Design review: a minibinder against an archaeal HIT domain-containing protein

A loop tryptophan, next in sequence to an arginine, is the landmark of this site on a HIT domain-containing protein from a Candidatus Bathyarchaeota archaeon. The binder is a helical minibinder of 92 residues. All structures and outcomes here are computed predictions, plausible but untested by measurement.

The target, possibly one domain of the full protein: MKALNCPLCELDLAEEKIYFEDNSFIVLRTRSLKGHKERIMIVWKQHDHTISYKAQERALDILSRIGRKVFGYTPKFVIMDSTFATINDHWHLVVSDLDPKSEDFDQILATRWIRVVDNTLAVESEARNVQVG

The starting design: SLSARRGKRYIIRLLRRKLEELKRAVDRYERYGDVGELQYAFRDAFFAIQQARDIAQAAGVDMEWFERARDAMWAYFDGEREAVREAERLLG

Folding the sequences together gives this model.
């Protein structure tokens, strides 16, 4: 379902840097980096405010995997829920490096719904998965 | 183990608090139609559940117990109001 005048429904994928896409989600570079070296978002492909808990968990797993590659230059990155910033009817999450020099650093730390991902732990987790398999 | 017992106790405290907040938001939604507060409480509980998942995995907590508790909270939020009893039992 698409909504008129929703910027997330009308993404021009030819103009965007895409990191991942499947039937349900697109992961792309945000247009506003706000002083971060890299900033990305995951967008649900339909115009829905809320998606199922399983879809949300899958989105976090996708972002953790993609973020380990995109944010490999830093020991940590953050996943933030920004769907309520401006009465946004389209589900998405935002991910950025955690840089004390960024202009929005204090805003990031004040964000209620964040998940900090530790890249050093993520690398160890991947090694353990290989050993099991 | 001691790590698993401590981790489970922390998860129970965290999720009980979020469940009570969710119950209040559901009640207000059903009485007054306050969708915003319900969605706020849902988001808050969802991120707390993800934190609890990380703790459970790291501490070696019984993942079947954790997943049942999580699923009961989600069912309650999805309108299966009787699921609150199962969530309370698992967190009690």
């Amino acid at each position: 379902m698409k909504a008129l005048n929703c910027p997330l429904c009308e993404l021009d994928l030819a103009e965007e840097k895409i990191y991942f896409e499947d039937n349900s989600f697109i992961v792309l570079r945000t247009r506003s980096l706000k002083g971060h070296k890299e900033r990305i978002m995951i967008v649900w492909k339909q115009h829905d405010h809320t998606i199922s808990y399983k879809a949300q968990e899958r989105a976090l797993d996708i972002l953790s995997r993609i973020g380990r590659k995109v944010f490999g230059y830093t020991p940590k990155f953050v996943i933030m829920d920004s769907t309520f910033a401006t009465i946004n009817d389209h589900w998405h999450l935002v991910v950025s490096d955690l840089d004390p020099k960024s202009e929005d650093f204090d805003q990031i730390l004040a964000t209620r719904w964040i998940r900090v991902v530790d890249n050093t732990l993520a690398v160890e987790s991947e090694a353990r998965n290989v050993q099991v398999g | 183990s001691l790590s698993a017992r401590r981790g489970k106790r922390y998860i129970i405290r965290l999720l009980r608090r979020k469940l009570e907040e969710l119950k209040r938001a559901v009640d207000r939604y059903e009485r007054y139609g306050d969708v915003g507060e319900l969605q706020y409480a849902f988001r808050d509980a969802f991120f707390a559940i993800q934190q609890a998942r990380d703790i459970a995995q790291a501490a070696g907590v019984d993942m079947e117990w954790f997943e049942r508790a999580r699923d009961a909270m989600w069912a309650y939020f999805d309108g299966e109001r009787e699921a609150v009893r199962e969530a309370e039992r698992l967190l009690g």

Each round edits the parent, meaning the best design so far, and is judged against it. Edits always refer to the binder. The first parent is the starting design, which cannot be placed on the target with confidence.

Round 1. D44I+F47I puts isoleucine in place of an aspartate and a phenylalanine on helix 2, neither of which has assignable contacts in this parent. Under these edits, predicted affinity moves downward. The variant has no reliable placement either, so contacts cannot explain the loss, and neither edit can be singled out.

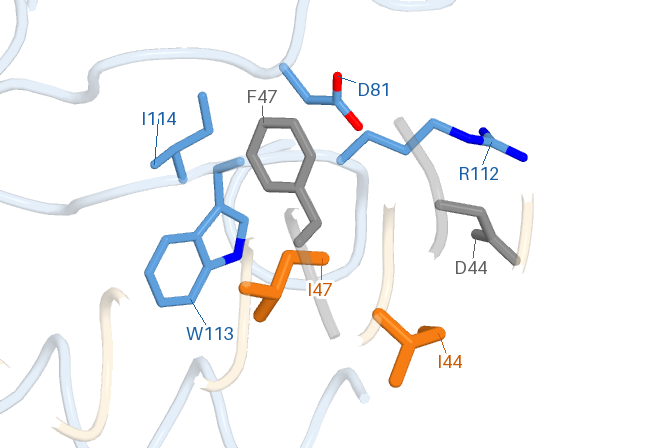
D44I+F47I near target D81, R112, W113 and I114, with old side chains in gray, new ones in orange and target residues in blue. Here and below, any dashes link polar atoms that lie close in one sampled model; the text goes by what most predictions agree on, which may be fewer bonds.

Round 2. D78I replaces an aspartate on helix 3, its partners likewise unknown, with a branched hydrophobic residue. My read of the prediction: probably a loss in affinity. The binding mode remains uncertain and offers no explanation. The starting design stays the parent.

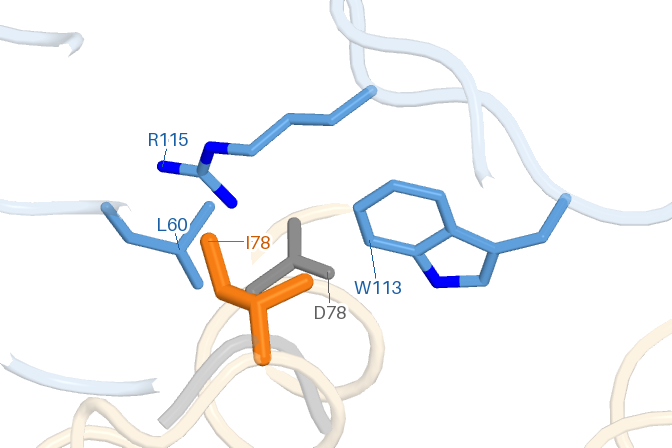
Overlay of D78I with target L60, W113 and R115.

Round 3. Q50Y exchanges a helix 2 glutamine, with no contacts that can be trusted, for tyrosine. Binding-wise, the variant is predicted to be improved. The binder now takes a defined position, with its Y50 lying against target E57, L60 and D61 and hydrogen bonding to the D61 side chain and the backbone of L60 and D61. Tyrosine probably suits this mixed patch because the ring covers nonpolar surface while the hydroxyl finds polar partners. Q50Y is carried forward.

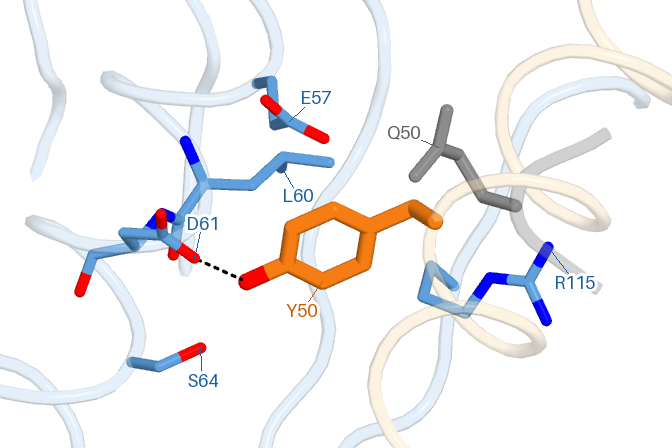
Q50Y with target E57, L60, D61, S64 and R115.

Round 4. F46A trims a helix 2 phenylalanine that rests against target Y53, Q56 and L60. Built from the new parent, this variant is predicted to be by far the weaker binder. It no longer settles into a dependable position. A methyl group presumably cannot fill the space that the ring occupies against the target helix.

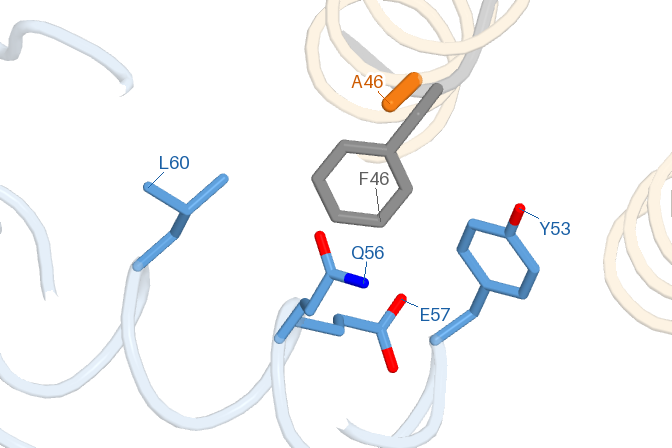
Overlay of F46A with target Y53, Q56, E57 and L60.

Round 5. Y40I+Y50L makes two helix 2 tyrosines aliphatic. Binder Y40 leans on target R112 and W113, while binder Y50 engages target E57, L60 and D61. Under this pair, expected affinity moves sharply downward. The placement becomes uncertain. Losing flat ring surfaces and a hydrogen-bonding hydroxyl is a plausible cause, though the cost cannot be divided between the edits.

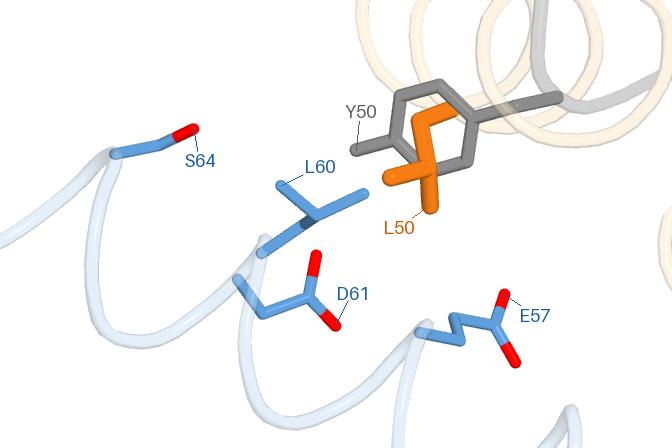
Y50L with target E57, L60, D61 and S64.

Round 6. D44E+R53K changes two helix 2 side chains while preserving their charges. Binder D44 has no consistent partner in this parent, whereas binder R53 lies against target E57 and forms salt bridges with both E57 and D61. My read of the model: probably a large loss in affinity. No reliable complex emerges. Lysine may be unable to span two carboxylates as arginine's broad guanidinium group does, but the longer acid at position 44 could also be responsible.

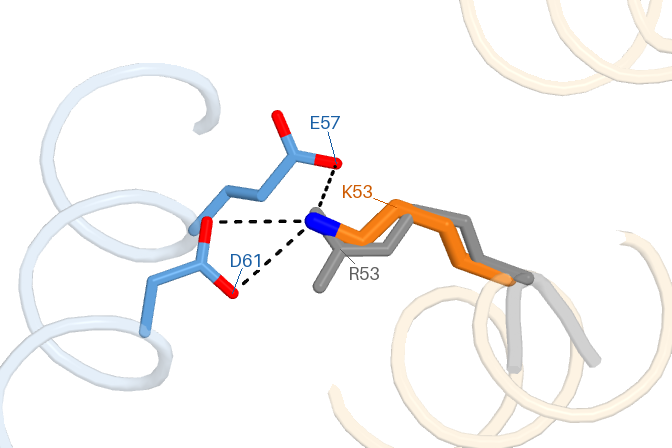
R53K with target E57 and D61.

Round 7. F46H puts histidine where the binder's phenylalanine meets target Y53, Q56 and L60. In predicted binding, the variant is severely impaired. As with alanine, the binder loses its defined position. Histidine is aromatic but smaller and more polar, so the two results together suggest that this spot needs a large hydrophobic face.

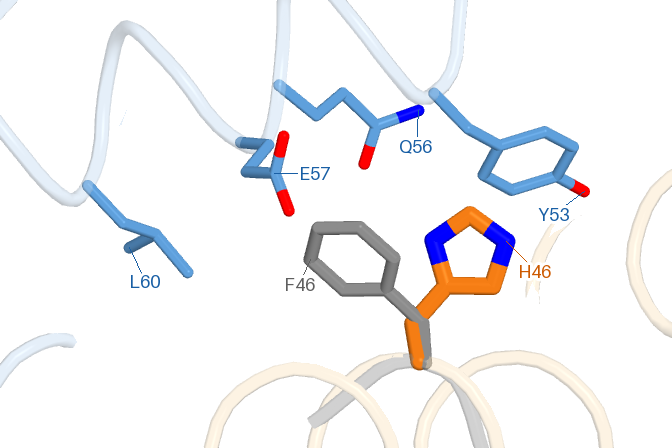
Overlay of F46H with target Y53, Q56, E57 and L60.

Round 8. Y40W enlarges the helix 2 ring that sits against target R112 and W113. Set beside the parent, the variant is modelled as neither stronger nor weaker. The tryptophan keeps both partners and also reaches target F84, while binder Q39 loses its own contact with that residue. The gain and loss may cancel. The parent keeps Y40.

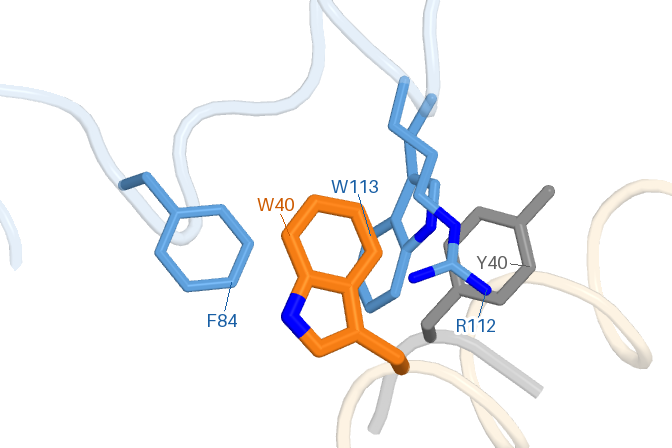
Y40W with target F84, R112 and W113.

Round 9. I55V shortens a helix 2 isoleucine that makes no lasting contact with the target in this parent. Under I55V, computed affinity does not move appreciably. Valine finds no partner either, which is probably why removing one carbon matters so little. The edit is not kept.

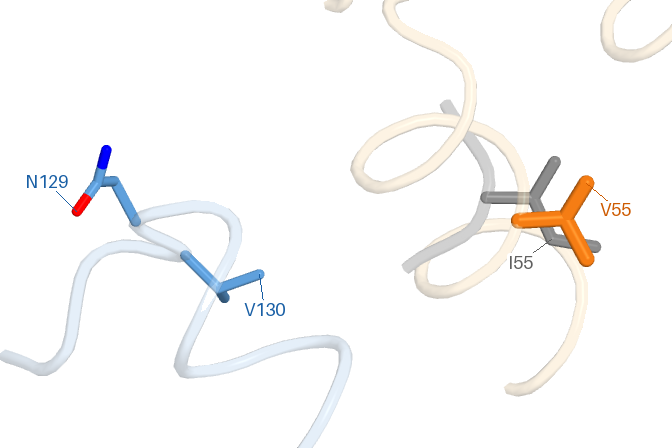
I55V with target N129 and V130.

Round 10. D44V changes the helix 2 aspartate alone, from a parent in which it has no regular target contact. My read on the modelled variant: probably a loss in affinity. Valine meets target W113 and the binder shifts, bringing its F46 against target E57 and its F47 against target W113. In exchange, binder Q39 leaves target F84, binder Y50 loses its hydrogen bond to the backbone of target L60, and binder R53 no longer packs against target E57. The new contacts may not repay that disturbance, and valine is also a modest helix former.

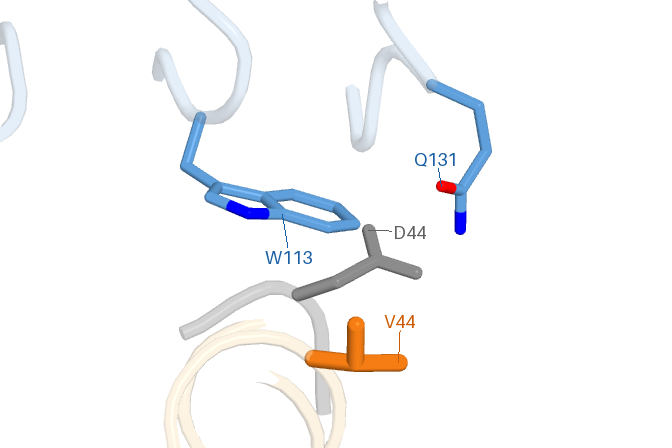
D44V with target W113 and Q131.

Round 11. R70Y replaces a helix 3 arginine that forms a salt bridge with target E57 but also lies near the positive charge of target K54. Binding-wise, the variant is predicted to be heavily impaired. It cannot be positioned with any certainty. The salt bridge seems to be worth more than any relief from repulsion, and a neutral tyrosine cannot supply it.

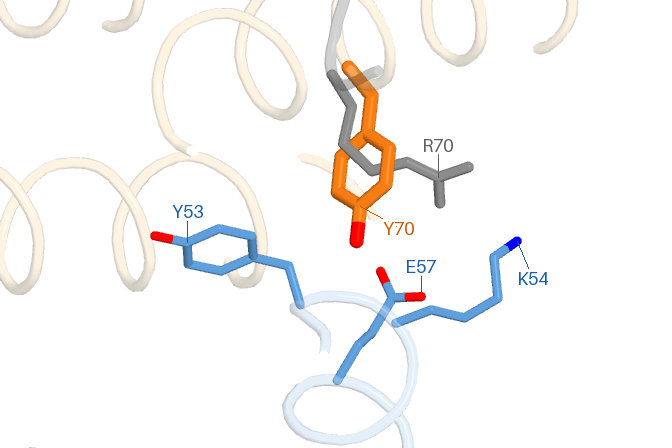
Overlay of R70Y with target Y53, K54 and E57.

Round 12. F77M swaps a helix 3 phenylalanine, in contact with target Y53, for methionine. Compared with its parent, this variant is expected to be the stronger binder. Methionine stays against target Y53 while the binder repositions. Binder F47 gains target W113, binder Y50 reaches target R115, and binder D54 forms a salt bridge with that same arginine, although binder Q39 parts from target F84. The flexible side chain may let helix 2 seat better than the rigid ring allows. F77M is carried forward.

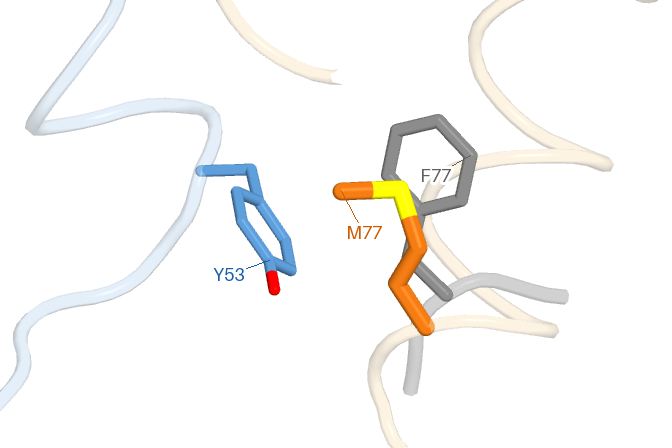
F77M with target Y53.

Round 13. W74Y reduces a helix 3 tryptophan that covers target Y53, K54 and E57. Under W74Y, predicted affinity stays about level. Tyrosine keeps target Y53 and E57, hydrogen bonding to the latter, but gives up packing with target K54. The binder shifts, and its D71 forms a salt bridge with that lysine. Meanwhile binder F47 leaves target W113, and binder R53 loses both its packing and its salt bridge with target E57. This looks like an even trade, and the parent keeps W74.

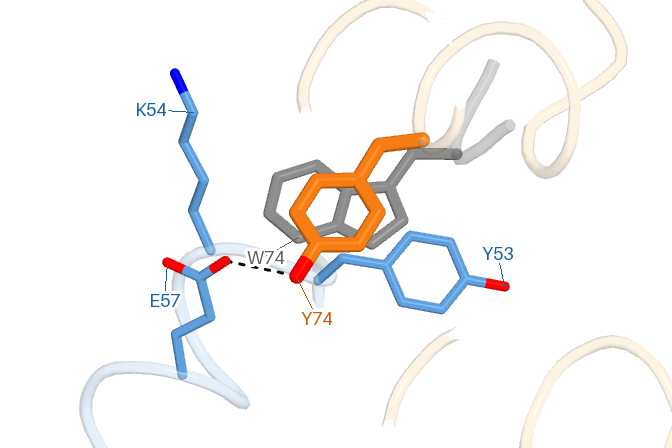
W74Y with target Y53, K54 and E57.

Round 14. F42E+D54L adds an acid at one point on helix 2 and removes one at another. Binder F42 only grazes target Y53, and binder D54 is paired with target R115. My read of the prediction: probably a gain in affinity. The new glutamate still just brushes target Y53, while the leucine trades the salt bridge for contact with target V123. As the binder shifts, its E37 forms a salt bridge with target R112 and its Q39 meets target T83. Binder R43 moves its hydrogen bond from target T83 to Q56, and both it and binder F47 leave target W113. The benefit may lie in this overall reseating, and neither edit can claim it alone. Both are carried forward.

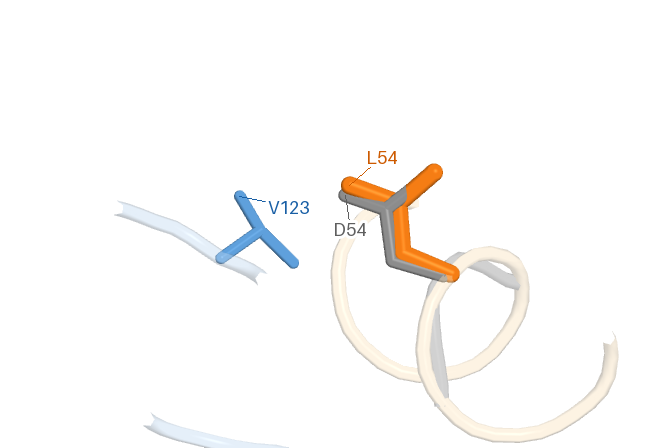
Overlay of D54L with target V123.

Round 15. G7W places the largest side chain on helix 1, where glycine makes only marginal contact with target V130. In modelled binding, the variant is essentially unchanged. The tryptophan rests on target V130, but binder Y40 loses target W113. Extra packing against this loop may be worth little, or may be offset by that loss. The parent keeps G7.

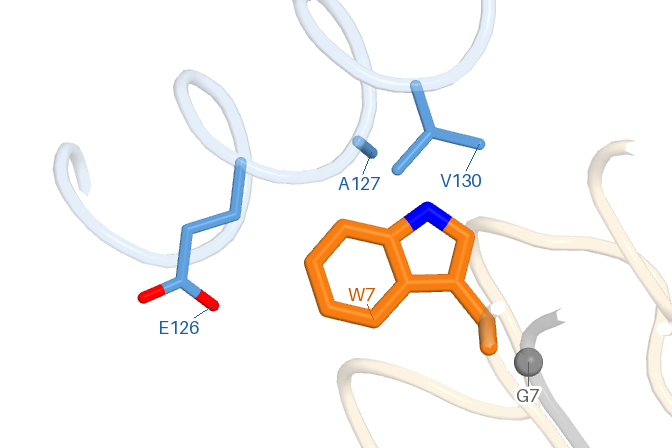
G7W with target E126, A127 and V130.

Round 16. L54G removes the helix 2 side chain that touches target V123. Relative to the parent, the variant is predicted to be neither the stronger nor the weaker binder. The pose adjusts, and glycine makes no persistent contact. The leucine's packing therefore appears dispensable, which suggests that the gain in round 14 owes more to F42E, to removal of the aspartate, or to both. The parent keeps L54.

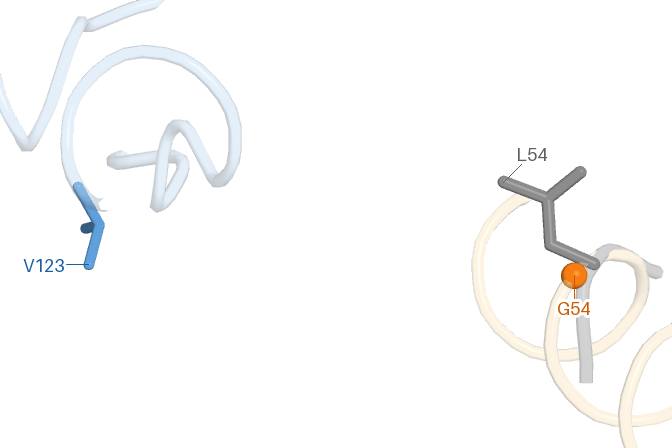
L54G with target V123.

Round 17. R6H replaces a helix 1 arginine that skims target V130 and Q131. Under R6H, expected affinity holds roughly steady. Histidine retains only a glancing contact with target V130, and the position is probably too peripheral for the swap to matter. The edit is not kept.

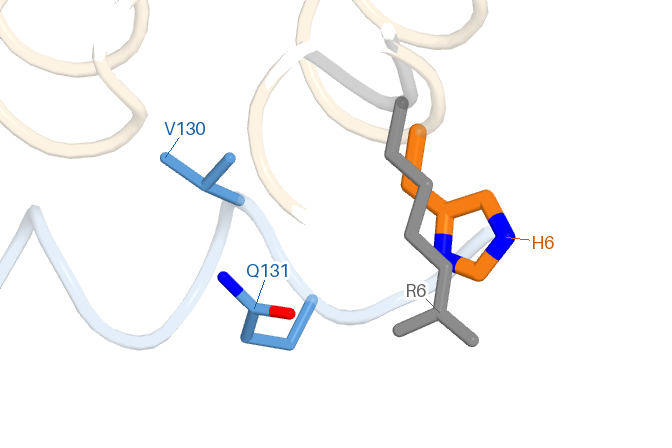
R6H with target V130 and Q131.

The best design overall is the round 14 variant, which carries F42E+Q50Y+D54L+F77M. It has a confidently modelled interface and is predicted to bind far better than the starting design.

Its sequence: SLSARRGKRYIIRLLRRKLEELKRAVDRYERYGDVGELQYAERDAFFAIYQARLIAQAAGVDMEWFERARDAMWAYMDGEREAVREAERLLG

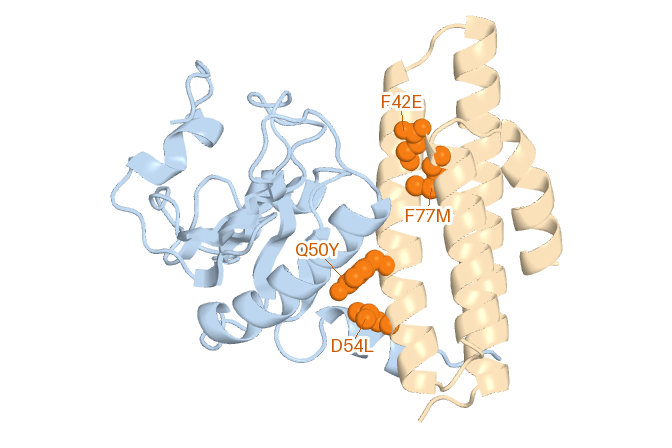
The whole final complex, with the target in pale blue, the binder in pale orange and side chains that differ from the start as orange spheres.

The predictions favor a binder whose helices 2 and 3 grip the target helix running through Y53, Q56, E57, L60 and D61. The clearest preferences are a large hydrophobic ring at binder position 46 and a tyrosine at 50, which combines packing with a hydrogen bond to target D61. Positive charge should face the target's acids, with binder R70 pairing with E57 and binder R53 with E57 and D61, though the case for R53 rests on a double edit. Against target Y53, methionine is favored over phenylalanine at binder position 77, and either tryptophan or tyrosine serves at 74.

Toward the target's R112 and W113, tyrosine and tryptophan fare alike at binder position 40. The final model also has salt bridges from binder E37, R43 and D44 to target R112, D81 and R115 respectively, and binder F47 lies against target L60 and R115. Of these binder residues, only D44 is edited alone, and every variant that replaces it is predicted to be weaker. Binder positions 6, 7, 54 and 55, near the target's C-terminal stretch, tolerate the single edits tried.

The predictions argue against making binder position 46 small or polar, replacing the rings at 40 and 50 together with aliphatic residues, or giving up the salt bridge at 70. They also caution against assuming that charge-preserving edits are harmless, or that one more hydrophobic contact will help when the rest of the interface moves with it.